# Mutating a minibinder against an Apea-like HEPN domain

The target was an Apea-like HEPN domain-containing protein from Actinoplanes italicus, possibly just one domain of the full protein. The site was mostly helical, with leucines and aromatic side chains set among several arginines.

Target sequence: MPQSSFDKLRRAIREQMVPPEHQEWFTNVMAHANDFDLDRRLNDLVAELGSLASFLVGGDTAMWVKAVKKARNNLTHLDDNRQSFDGSDLYWLADSLFQVTRLCLLMRTGLAADRLPKIVKHIYGWSDIGKLERAVERIAGQPI

The starting point, a 78-residue minibinder with three helices: DEEERFIDFGMFNMDDVYEEFREFLREEFGDPPGEDDEEEIERLLKRFMKVYREFFEEYKEILRLAYELFMAYMKKKK

Structure prediction before any mutation:
């Protein structure tokens, strides 16, 4: 379902079917549903990558998922320019999301599986995955 | 170093994504490709067109998040 249609449907349900005394509760439940959906989609991408995932997201995929969710939540809470996350850490996290989706797309085209490890090694050196892993640790460790 | 390694934002524009994929195939299979490889390349290009639209609709929120994180990085770099 397109996001704009989902938002319209969600608003219509709230306005037409949720009594006023429960509308704050409904809004909170729907916000948590979006967090759950992000968690599921990230884990789906990791699952599609299979044994290649650690080369793109690091050795602790659960921590990577946690870091992505924290970074997203930081952006959506309209915090001012005093974000606690380092810019370099955000760069590596953003890059990991692009590379994960790019590799999943390549896999879906039917490109021969024996070509994929070479492509992944060319994109990331082991030193670069270390930078991502440290970025993930710093972001996932933030209290918010 | 970090700036040189960032991925192409062309993933949000289908013409750019298609041309990037064609260039990738040219590098992977050679230019010109072998005769048997021409059929494989044509099949991959056709498959790419079919799967890209489905993939983008499925994961566009992830791609948007990646873009927003990169823009946050750029804002801090200034």
């Amino acid at each position: 379902m397109p996001q704009s249609s989902f938002d319209k449907l969600r608003r219509a349900i709230r306005e037409q079917m949720v009594p006023p005394e429960h509308q704050e509760w409904f809004t909170n439940v729907m916000a948590h549903a979006n967090d759950f959906d992000l968690d599921r989609r990230l884990n789906d991408l990791v699952a599609e990558l299979g044994s290649l995932a650690s080369f793109l997201v690091g050795g602790d995929t659960a921590m990577w998922v946690k870091a992505v969710k924290k970074a997203r939540n930081n952006l959506t809470h309209l915090d001012d320019n005093r974000q606690s996350f380092d810019g370099s850490d955000l760069y590596w996290l953003a890059d990991s999301l692009f590379q994960v989706t790019r590799l999943c797309l390549l896999m879906r085209t039917g490109l021969a599986a024996d070509r994929l490890p070479k492509i992944v090694k060319h994109i990331y050196g082991w030193s670069d995955i270390g930078k991502l892993e440290r970025a993930v640790e710093r972001i996932a460790g933030q209290p918010i | 170093d970090e700036e040189e390694r960032f991925i192409d934002f062309g993933m949000f524009n289908m013409d750019d994504v298609y041309e990037e994929f064609r260039e990738f195939l040219r590098e992977e299979f050679g230019d010109p490709p072998g005769e048997d490889d021409e059929e494989e390349i044509e099949r991959l290009l056709k498959r790419f067109m079919k799967v890209y639209r489905e993939f983008f609709e499925e994961y566009k929120e992830i791609l948007r998040l990646a873009y927003e994180l990169f823009m946050a990085y750029m804002k801090k770099k200034k």

All structures and binding outcomes here were computed, not measured. Each step mutated the parent sequence, meaning the best design up to that point, and was compared with it.

## 1. E58→L and L63→Q

For the variant with E58→L and L63→Q, both in binder helix 3, predicted binding was far weaker than the parent's. E58 had formed a salt bridge with target R108 and a backbone hydrogen bond to target R41, whereas leucine only rested against R41. L63 had lain against target F98 and T101, but glutamine merely grazed T101. The binder also shifted. Losing a charge pair and putting a polar group on a nonpolar patch could both have contributed.

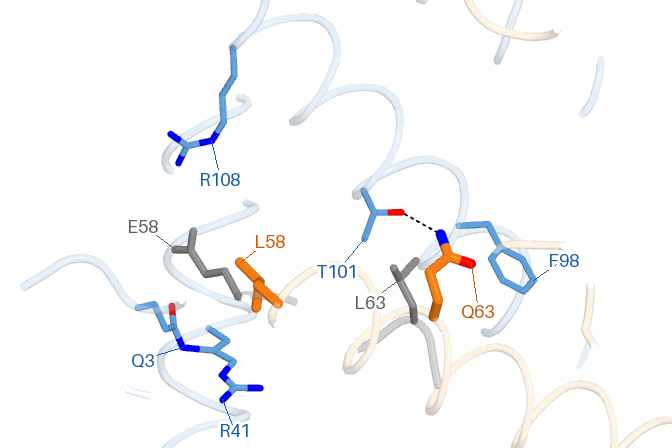
E58→L and L63→Q near target R41, F98, T101 and R108, with old side chains gray, new ones orange and target residues blue. Dashes in these pictures mark polar contacts in a single prediction; the description keeps to bonds found in a majority of the models.

## 2. R5→M and K75→A

Introducing R5→M and K75→A left the predicted affinity about the same. R5, in helix 1, had touched target Y124, hydrogen-bonded to the backbone of I123 and paired with D128. Methionine kept none of this, which suggested that those contacts were worth little. Binder position 75 made no lasting contact either way. The parent was retained.

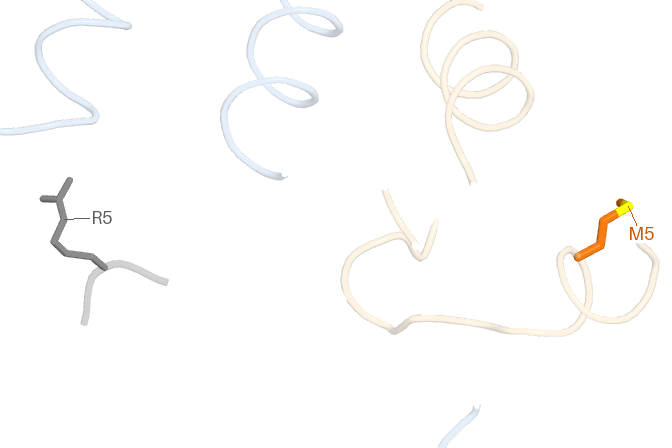
R5→M, with the old binder overlaid on the new pose and no target residue near enough to draw.

## 3. F6→Y and E58→D

Following F6→Y and E58→D, the modelled complex showed essentially unchanged binding. Tyrosine gave up the contact that F6, in helix 1, had made with target F98. Aspartate, although shorter than glutamate, preserved both the salt bridge to target R108 and the backbone hydrogen bond to R41. Charge seemed to matter more than length at binder position 58.

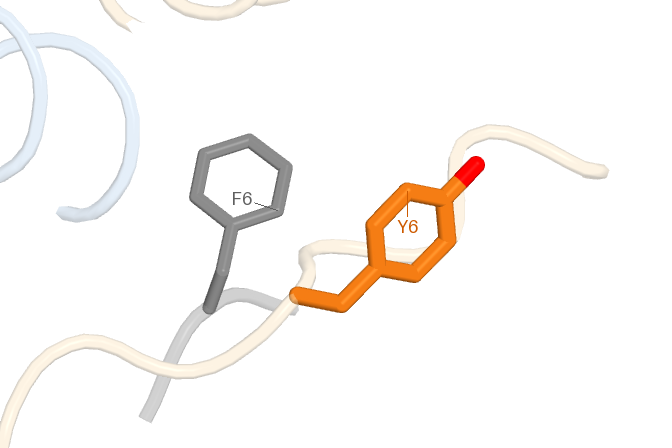
F6→Y, with the old binder superposed on the new pose and no target residue within drawing range.

## 4. E2→Y and F70→W

Between the parent and the variant with E2→Y and F70→W, neither was predicted to be the better binder. E2 had hydrogen-bonded to target S88, Y91 and W92, and tyrosine found no stable partner. In helix 3, tryptophan lay against target Y91 just as F70 had. Helix 1 again appeared dispensable as a source of polar contacts, while position 70 accommodated a larger ring.

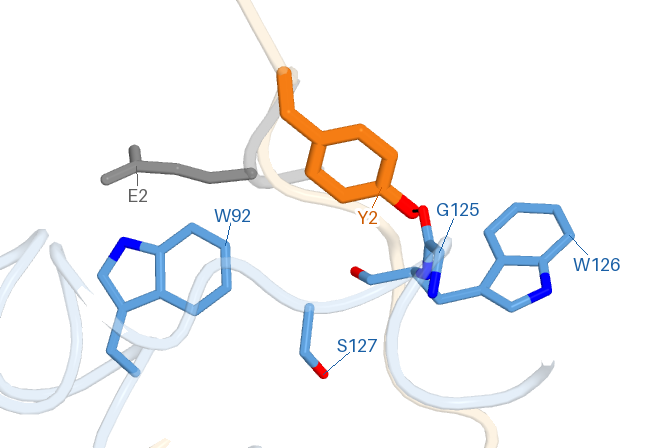
E2→Y near target W92, G125, W126 and S127, with the old binder overlaid on the new pose.

## 5. F24→N and E58→D

F24→N with E58→D left the binder's predicted hold looser than the parent's. F24, in helix 2, had covered target L106, L111 and I119, a hydrophobic cluster that the small, polar asparagine no longer engaged. D58 kept the salt bridge to target R108 but this time lost the hydrogen bond to R41. Since E58→D was tolerated in step 3, the missing ring was the likelier cause.

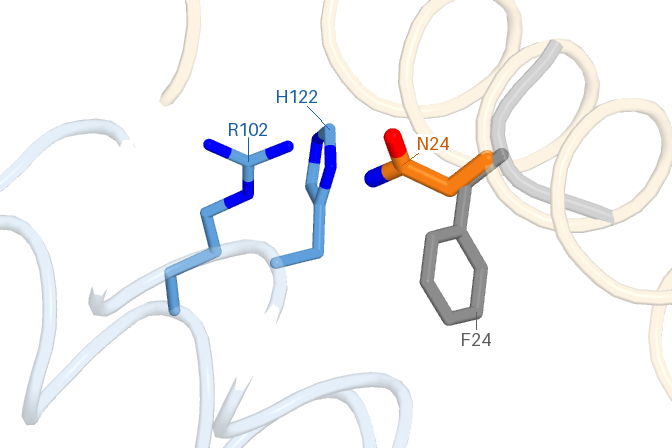
F24→N near target R102 and H122, with the old binder superposed on the new pose.

## 6. L44→V and K78→Q

With L44→V and K78→Q, expected binding was on par with the parent's. Valine, in helix 3, still reached target T109 and L111, so a smaller aliphatic group apparently sufficed. The binder's C-terminal residue stayed clear of the target as either lysine or glutamine. The starting design remained the parent.

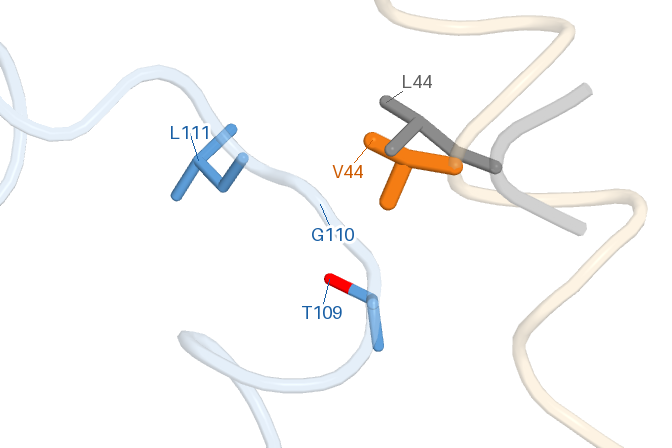
L44→V beside target T109, G110 and L111.

## 7. F21→Y and F48→L

Introducing F21→Y and F48→L raised the predicted affinity. F21, in helix 2, had touched target L106 and T109, whereas tyrosine lay across R102, L105 and L106. In helix 3, leucine kept the contacts of F48 with target L105 and T109. The smaller residue may have let the neighboring ring settle differently on the same target helix, but the two mutations were not tested separately. Both were carried forward in the new parent sequence.

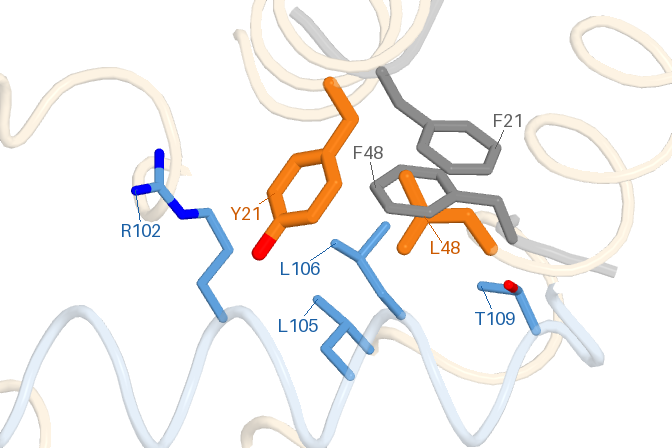
F21→Y and F48→L against target R102, L105, L106 and T109.

## 8. R5→L and E27→N

After R5→L and E27→N, computed binding was about the same. In the new parent, R5 had touched target W126 and made a backbone hydrogen bond to Y91, and leucine did neither. E27, in helix 2, had leaned on target H122, which asparagine only brushed. Both positions looked peripheral, and neither mutation was kept.

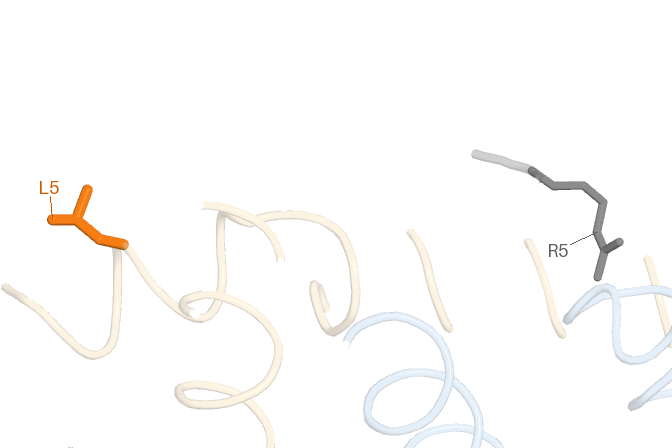
R5→L, with the old binder overlaid on the new pose and no target residue close enough to show.

## 9. E28→P and E61→K

Of the parent and the variant with E28→P and E61→K, the parent was the better predicted binder. E28 had touched target I119, and proline added K118 and H122. Proline lacks a backbone NH, however, and may have strained helix 2. Lysine abandoned the contacts of E61 with the target's N-terminal M1, P2 and Q3. Binder F55 also came away from target T101, C104 and L105, so the cost may have been partly indirect.

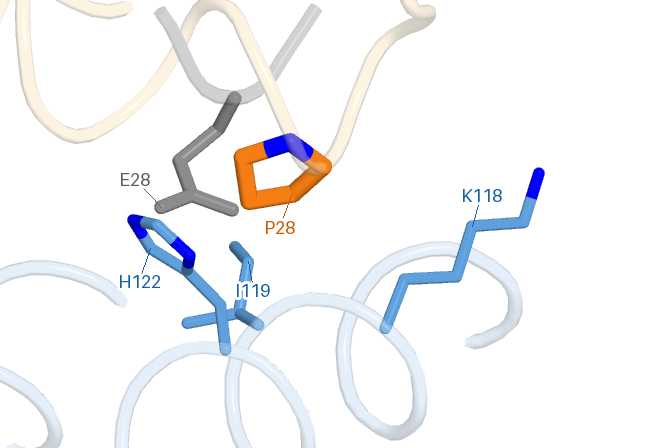
E28→P beside target K118, I119 and H122.

## 10. F12→L and I62→N

F12→L with I62→N made the modelled grip much looser. F12, in the loop after helix 1, had rested on target R102, and leucine lost that contact. I62 had sat among target R41, L42, L45, L97 and T101. Asparagine hydrogen-bonded to R41 and touched L45 but let go of the rest, and binder F55 again lost its hold on T101, C104 and L105. A hydrogen bond was probably poor compensation for placing an amide in a leucine-lined pocket.

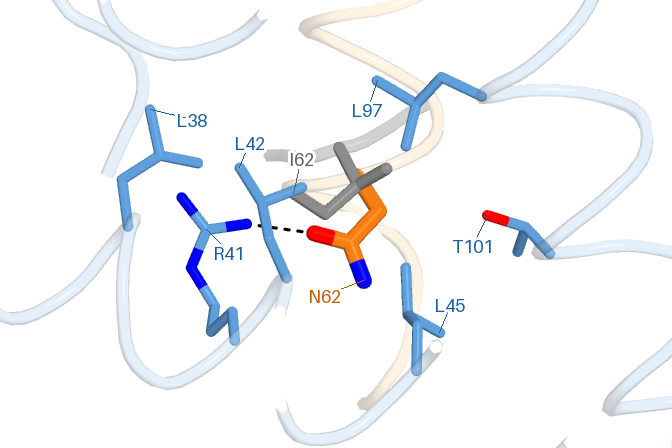
I62→N among target L38, R41, L42, L45, L97 and T101.

## 11. F12→L and F29→R

For the variant with F12→L and F29→R, expected binding was weaker than the parent's. This time L12 touched target T101 as well as R102. F29, in helix 2, had lain against target L111 and R115, and arginine replaced that packing with a positive charge close to R115, a plausible source of repulsion. The loss was milder than in step 10, which shared F12→L, hinting that I62→N had done much of the damage there.

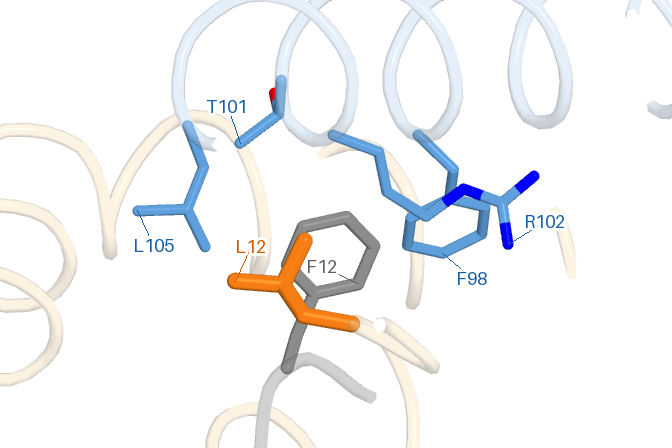
F12→L near target F98, T101, R102 and L105.

## 12. E58→P and L69→I

Introducing E58→P and L69→I sharply lowered the predicted affinity. Proline lost the salt bridge to target R108, scarcely reached R41 and probably distorted helix 3, where nearby F55 lost much of its packing. Isoleucine kept the contacts of L69 with target A71 and A94 but exchanged L75 and L93 for L90. As in step 1, a large loss accompanied removal of the acid at binder position 58, again alongside another mutation.

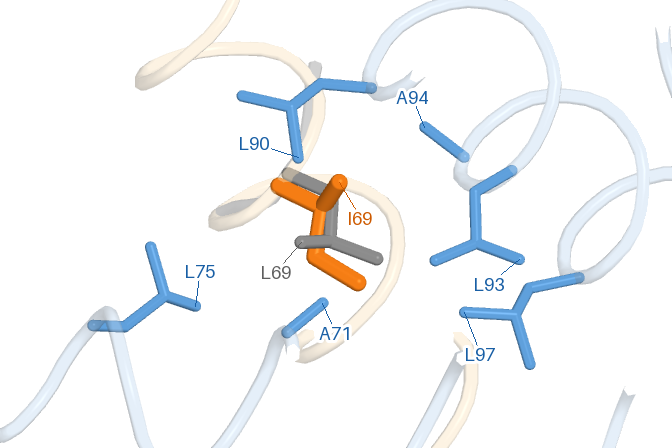
L69→I among target A71, L75, L90, L93, A94 and L97.

## 13. F24→L and L25→H

Following F24→L and L25→H, both in helix 2, the complex showed severely impaired binding in the prediction. F24 had contacted target R102, L106 and I119. In a shifted pose, leucine kept I119 but otherwise met R115 and K118. L25 had only skimmed target L106, and histidine made no lasting contact. Together with step 5, this suggested a preference for a ring at position 24, although histidine could also have disturbed the binder's own packing.

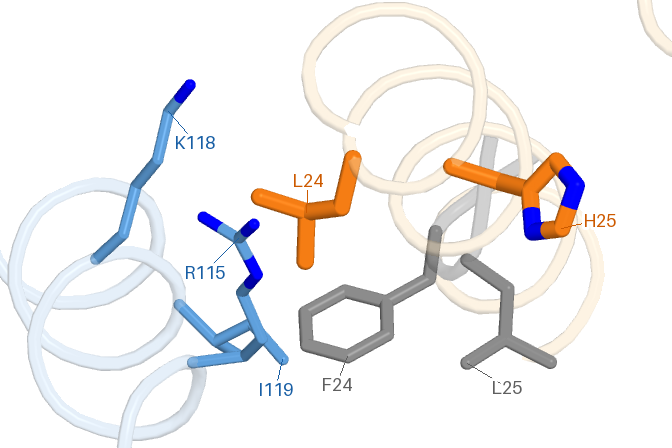
F24→L and L25→H near target R115, K118 and I119, with the old binder overlaid on the new pose.

## 14. R5→K and F29→N

Set against the variant with R5→K and F29→N, the parent was predicted to bind better. Lysine dropped the contacts of R5 with target Y91 and W126, and asparagine dropped those of F29 with L111 and R115. Binder Y21 traded target L106 for L111, R115 and I119 without making up the loss. Position 5 had tolerated methionine and leucine, so suspicion fell on the removal of F29.

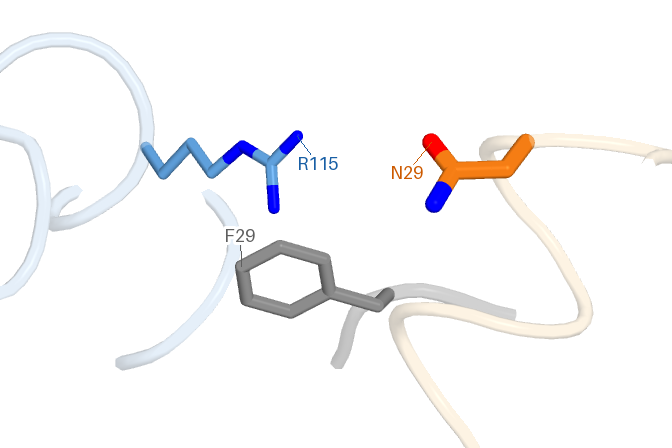
F29→N near target R115, with the old binder superposed on the new pose.

## 15. L25→Y and F70→Q

L25→Y with F70→Q left the predicted hold far looser. Tyrosine lost even the faint contact of L25 with target L106. Glutamine gave up the packing of F70 on target Y91 and only grazed A94, and the binder shifted. Tryptophan had been tolerated at position 70, so Y91 may need an aromatic partner. However, both variants with a ring at binder position 25 fared badly, leaving the cause unresolved.

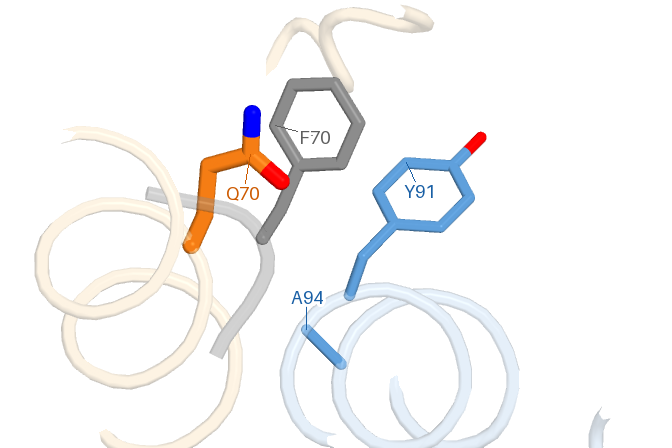
F70→Q near target Y91 and A94, with the old binder overlaid on the new pose.

## 16. E27→S and F29→N

With E27→S and F29→N, expected binding was weaker than the parent's. Serine lost the contact with target H122, asparagine again failed to engage L111 and R115, and the binder moved on the site. Weakening the H122 contact had made little difference in step 8, so the missing phenylalanine, shared with step 14, was the more probable explanation.

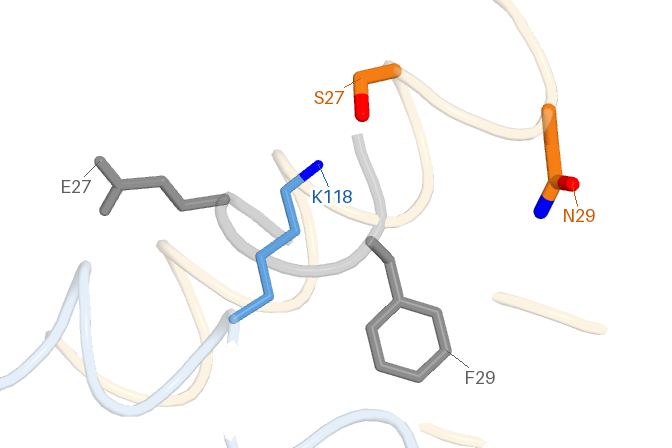
F29→N and E27→S near target K118, with the old binder superposed on the new pose.

## 17. E4→Q and Y21→W

Introducing E4→Q and Y21→W lowered the computed affinity. E4, in helix 1, had touched target Y91 and W92, and glutamine did not. Tryptophan met the same target residues as Y21, namely R102, L105 and L106, but the pose shifted. The indole may have been too bulky, though the contacts alone did not settle the matter.

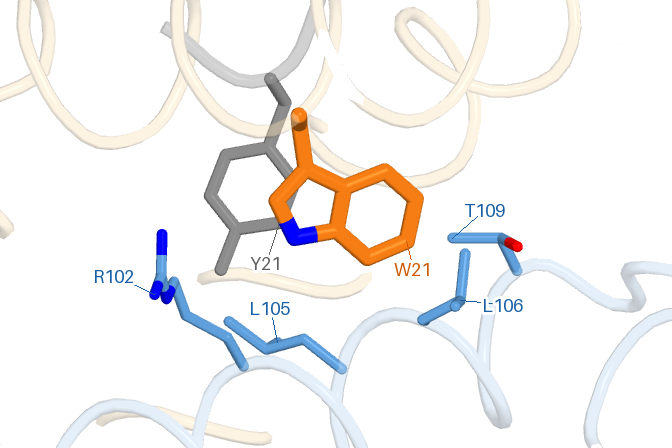
Y21→W near target R102, L105, L106 and T109, with the old binder overlaid on the new pose.

## 18. F29→L and Y52→L

After F29→L and Y52→L, modelled binding was greatly impaired. L29 did not hold on to target L111 or R115, so hydrophobicity alone seemed unable to replace the ring. L52, in helix 3, still touched target L105 as tyrosine had, but the binder shifted. The loss exceeded those with other replacements of F29, so Y52 may have had a structural role that its target contact did not reveal.

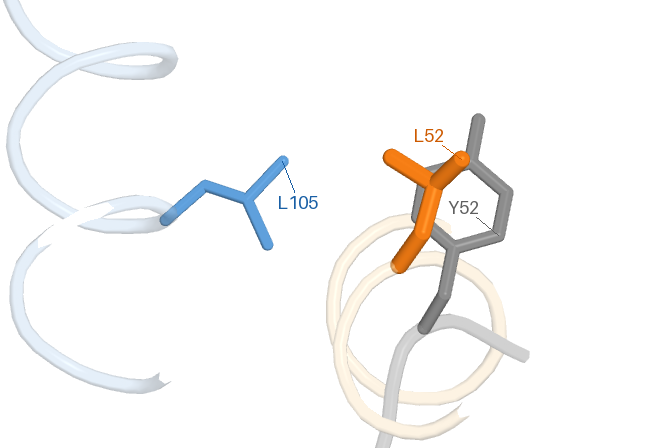
Y52→L beside target L105, with the old binder superposed on the new pose.

## 19. V17→L and L63→I

Of the parent and the variant with V17→L and L63→I, the better predicted binder was the variant. V17, in helix 2, had made no lasting target contact, while the longer leucine reached R102, presumably along its aliphatic stem. Isoleucine kept the contact of L63 with target T101. Elsewhere, binder Y21 gained target I119, binder K76 hydrogen-bonded to the backbone of F85, and binder Y52 left L105. The added reach at position 17 was a plausible benefit but was not isolated. Both mutations were kept.

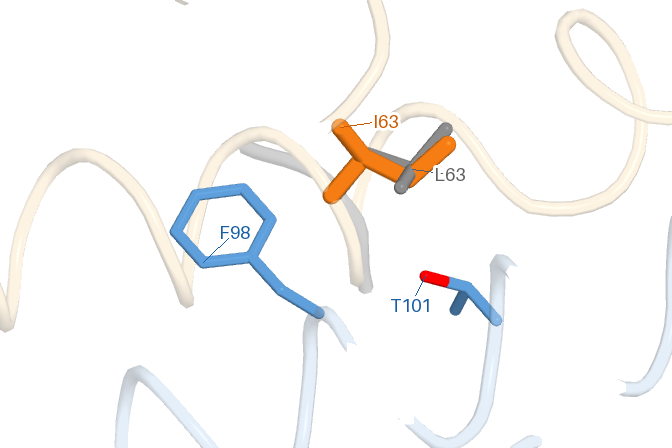
L63→I beside target F98 and T101.

## The resulting design

The best design came from step 19 and carried V17→L, F21→Y, F48→L and L63→I. It was predicted to bind far better than the start, with a confidently modelled interface.

Final sequence: DEEERFIDFGMFNMDDLYEEYREFLREEFGDPPGEDDEEEIERLLKRLMKVYREFFEEYKEIIRLAYELFMAYMKKKK

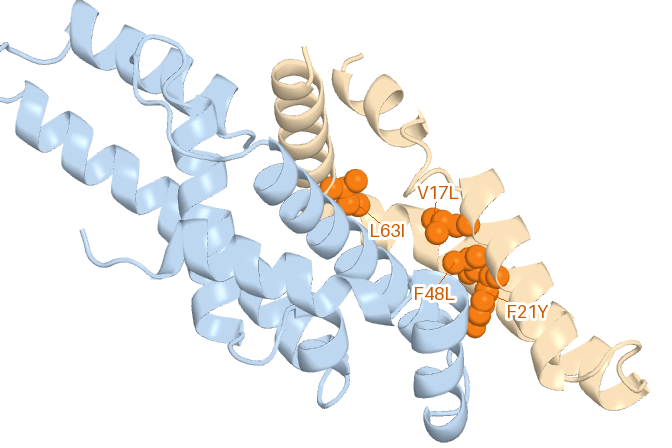
The final complex, with the target pale blue, the binder pale orange and side chains that differ from the start as orange spheres.

## What this target wants from a binder

The predictions favored a long helix presenting nonpolar side chains to the target's helical face. Binder I62 filled the pocket by target L42 and L45, I63 met T101, and F55 spanned T101, C104, L105 and R108. Binder L65, A66 and L69 continued this stripe, and an aromatic at 70 faced target Y91. An acid at binder position 58, either glutamate or aspartate, paired with target R108.

On helix 2, the models favored phenylalanine at 24, near target I119, and at 29, against target R115. Tyrosine at 21 was favored together with leucine at 48, and in the final model it hydrogen-bonded to target T109. Leucine at 17, reaching target R102, was favored together with isoleucine at 63. Binder positions 2, 5, 6, 75 and 78 appeared permissive.

Because mutations came in pairs, the warnings remain inferences. The predictions argued against polar replacements at binder positions 24, 29, 62, 63 and 70, prolines within the helices, and a positive charge beside target R115. They also disfavored extra bulk at 21, rings at 25, and exchanging the aromatics at 24, 29 or 52 for leucine.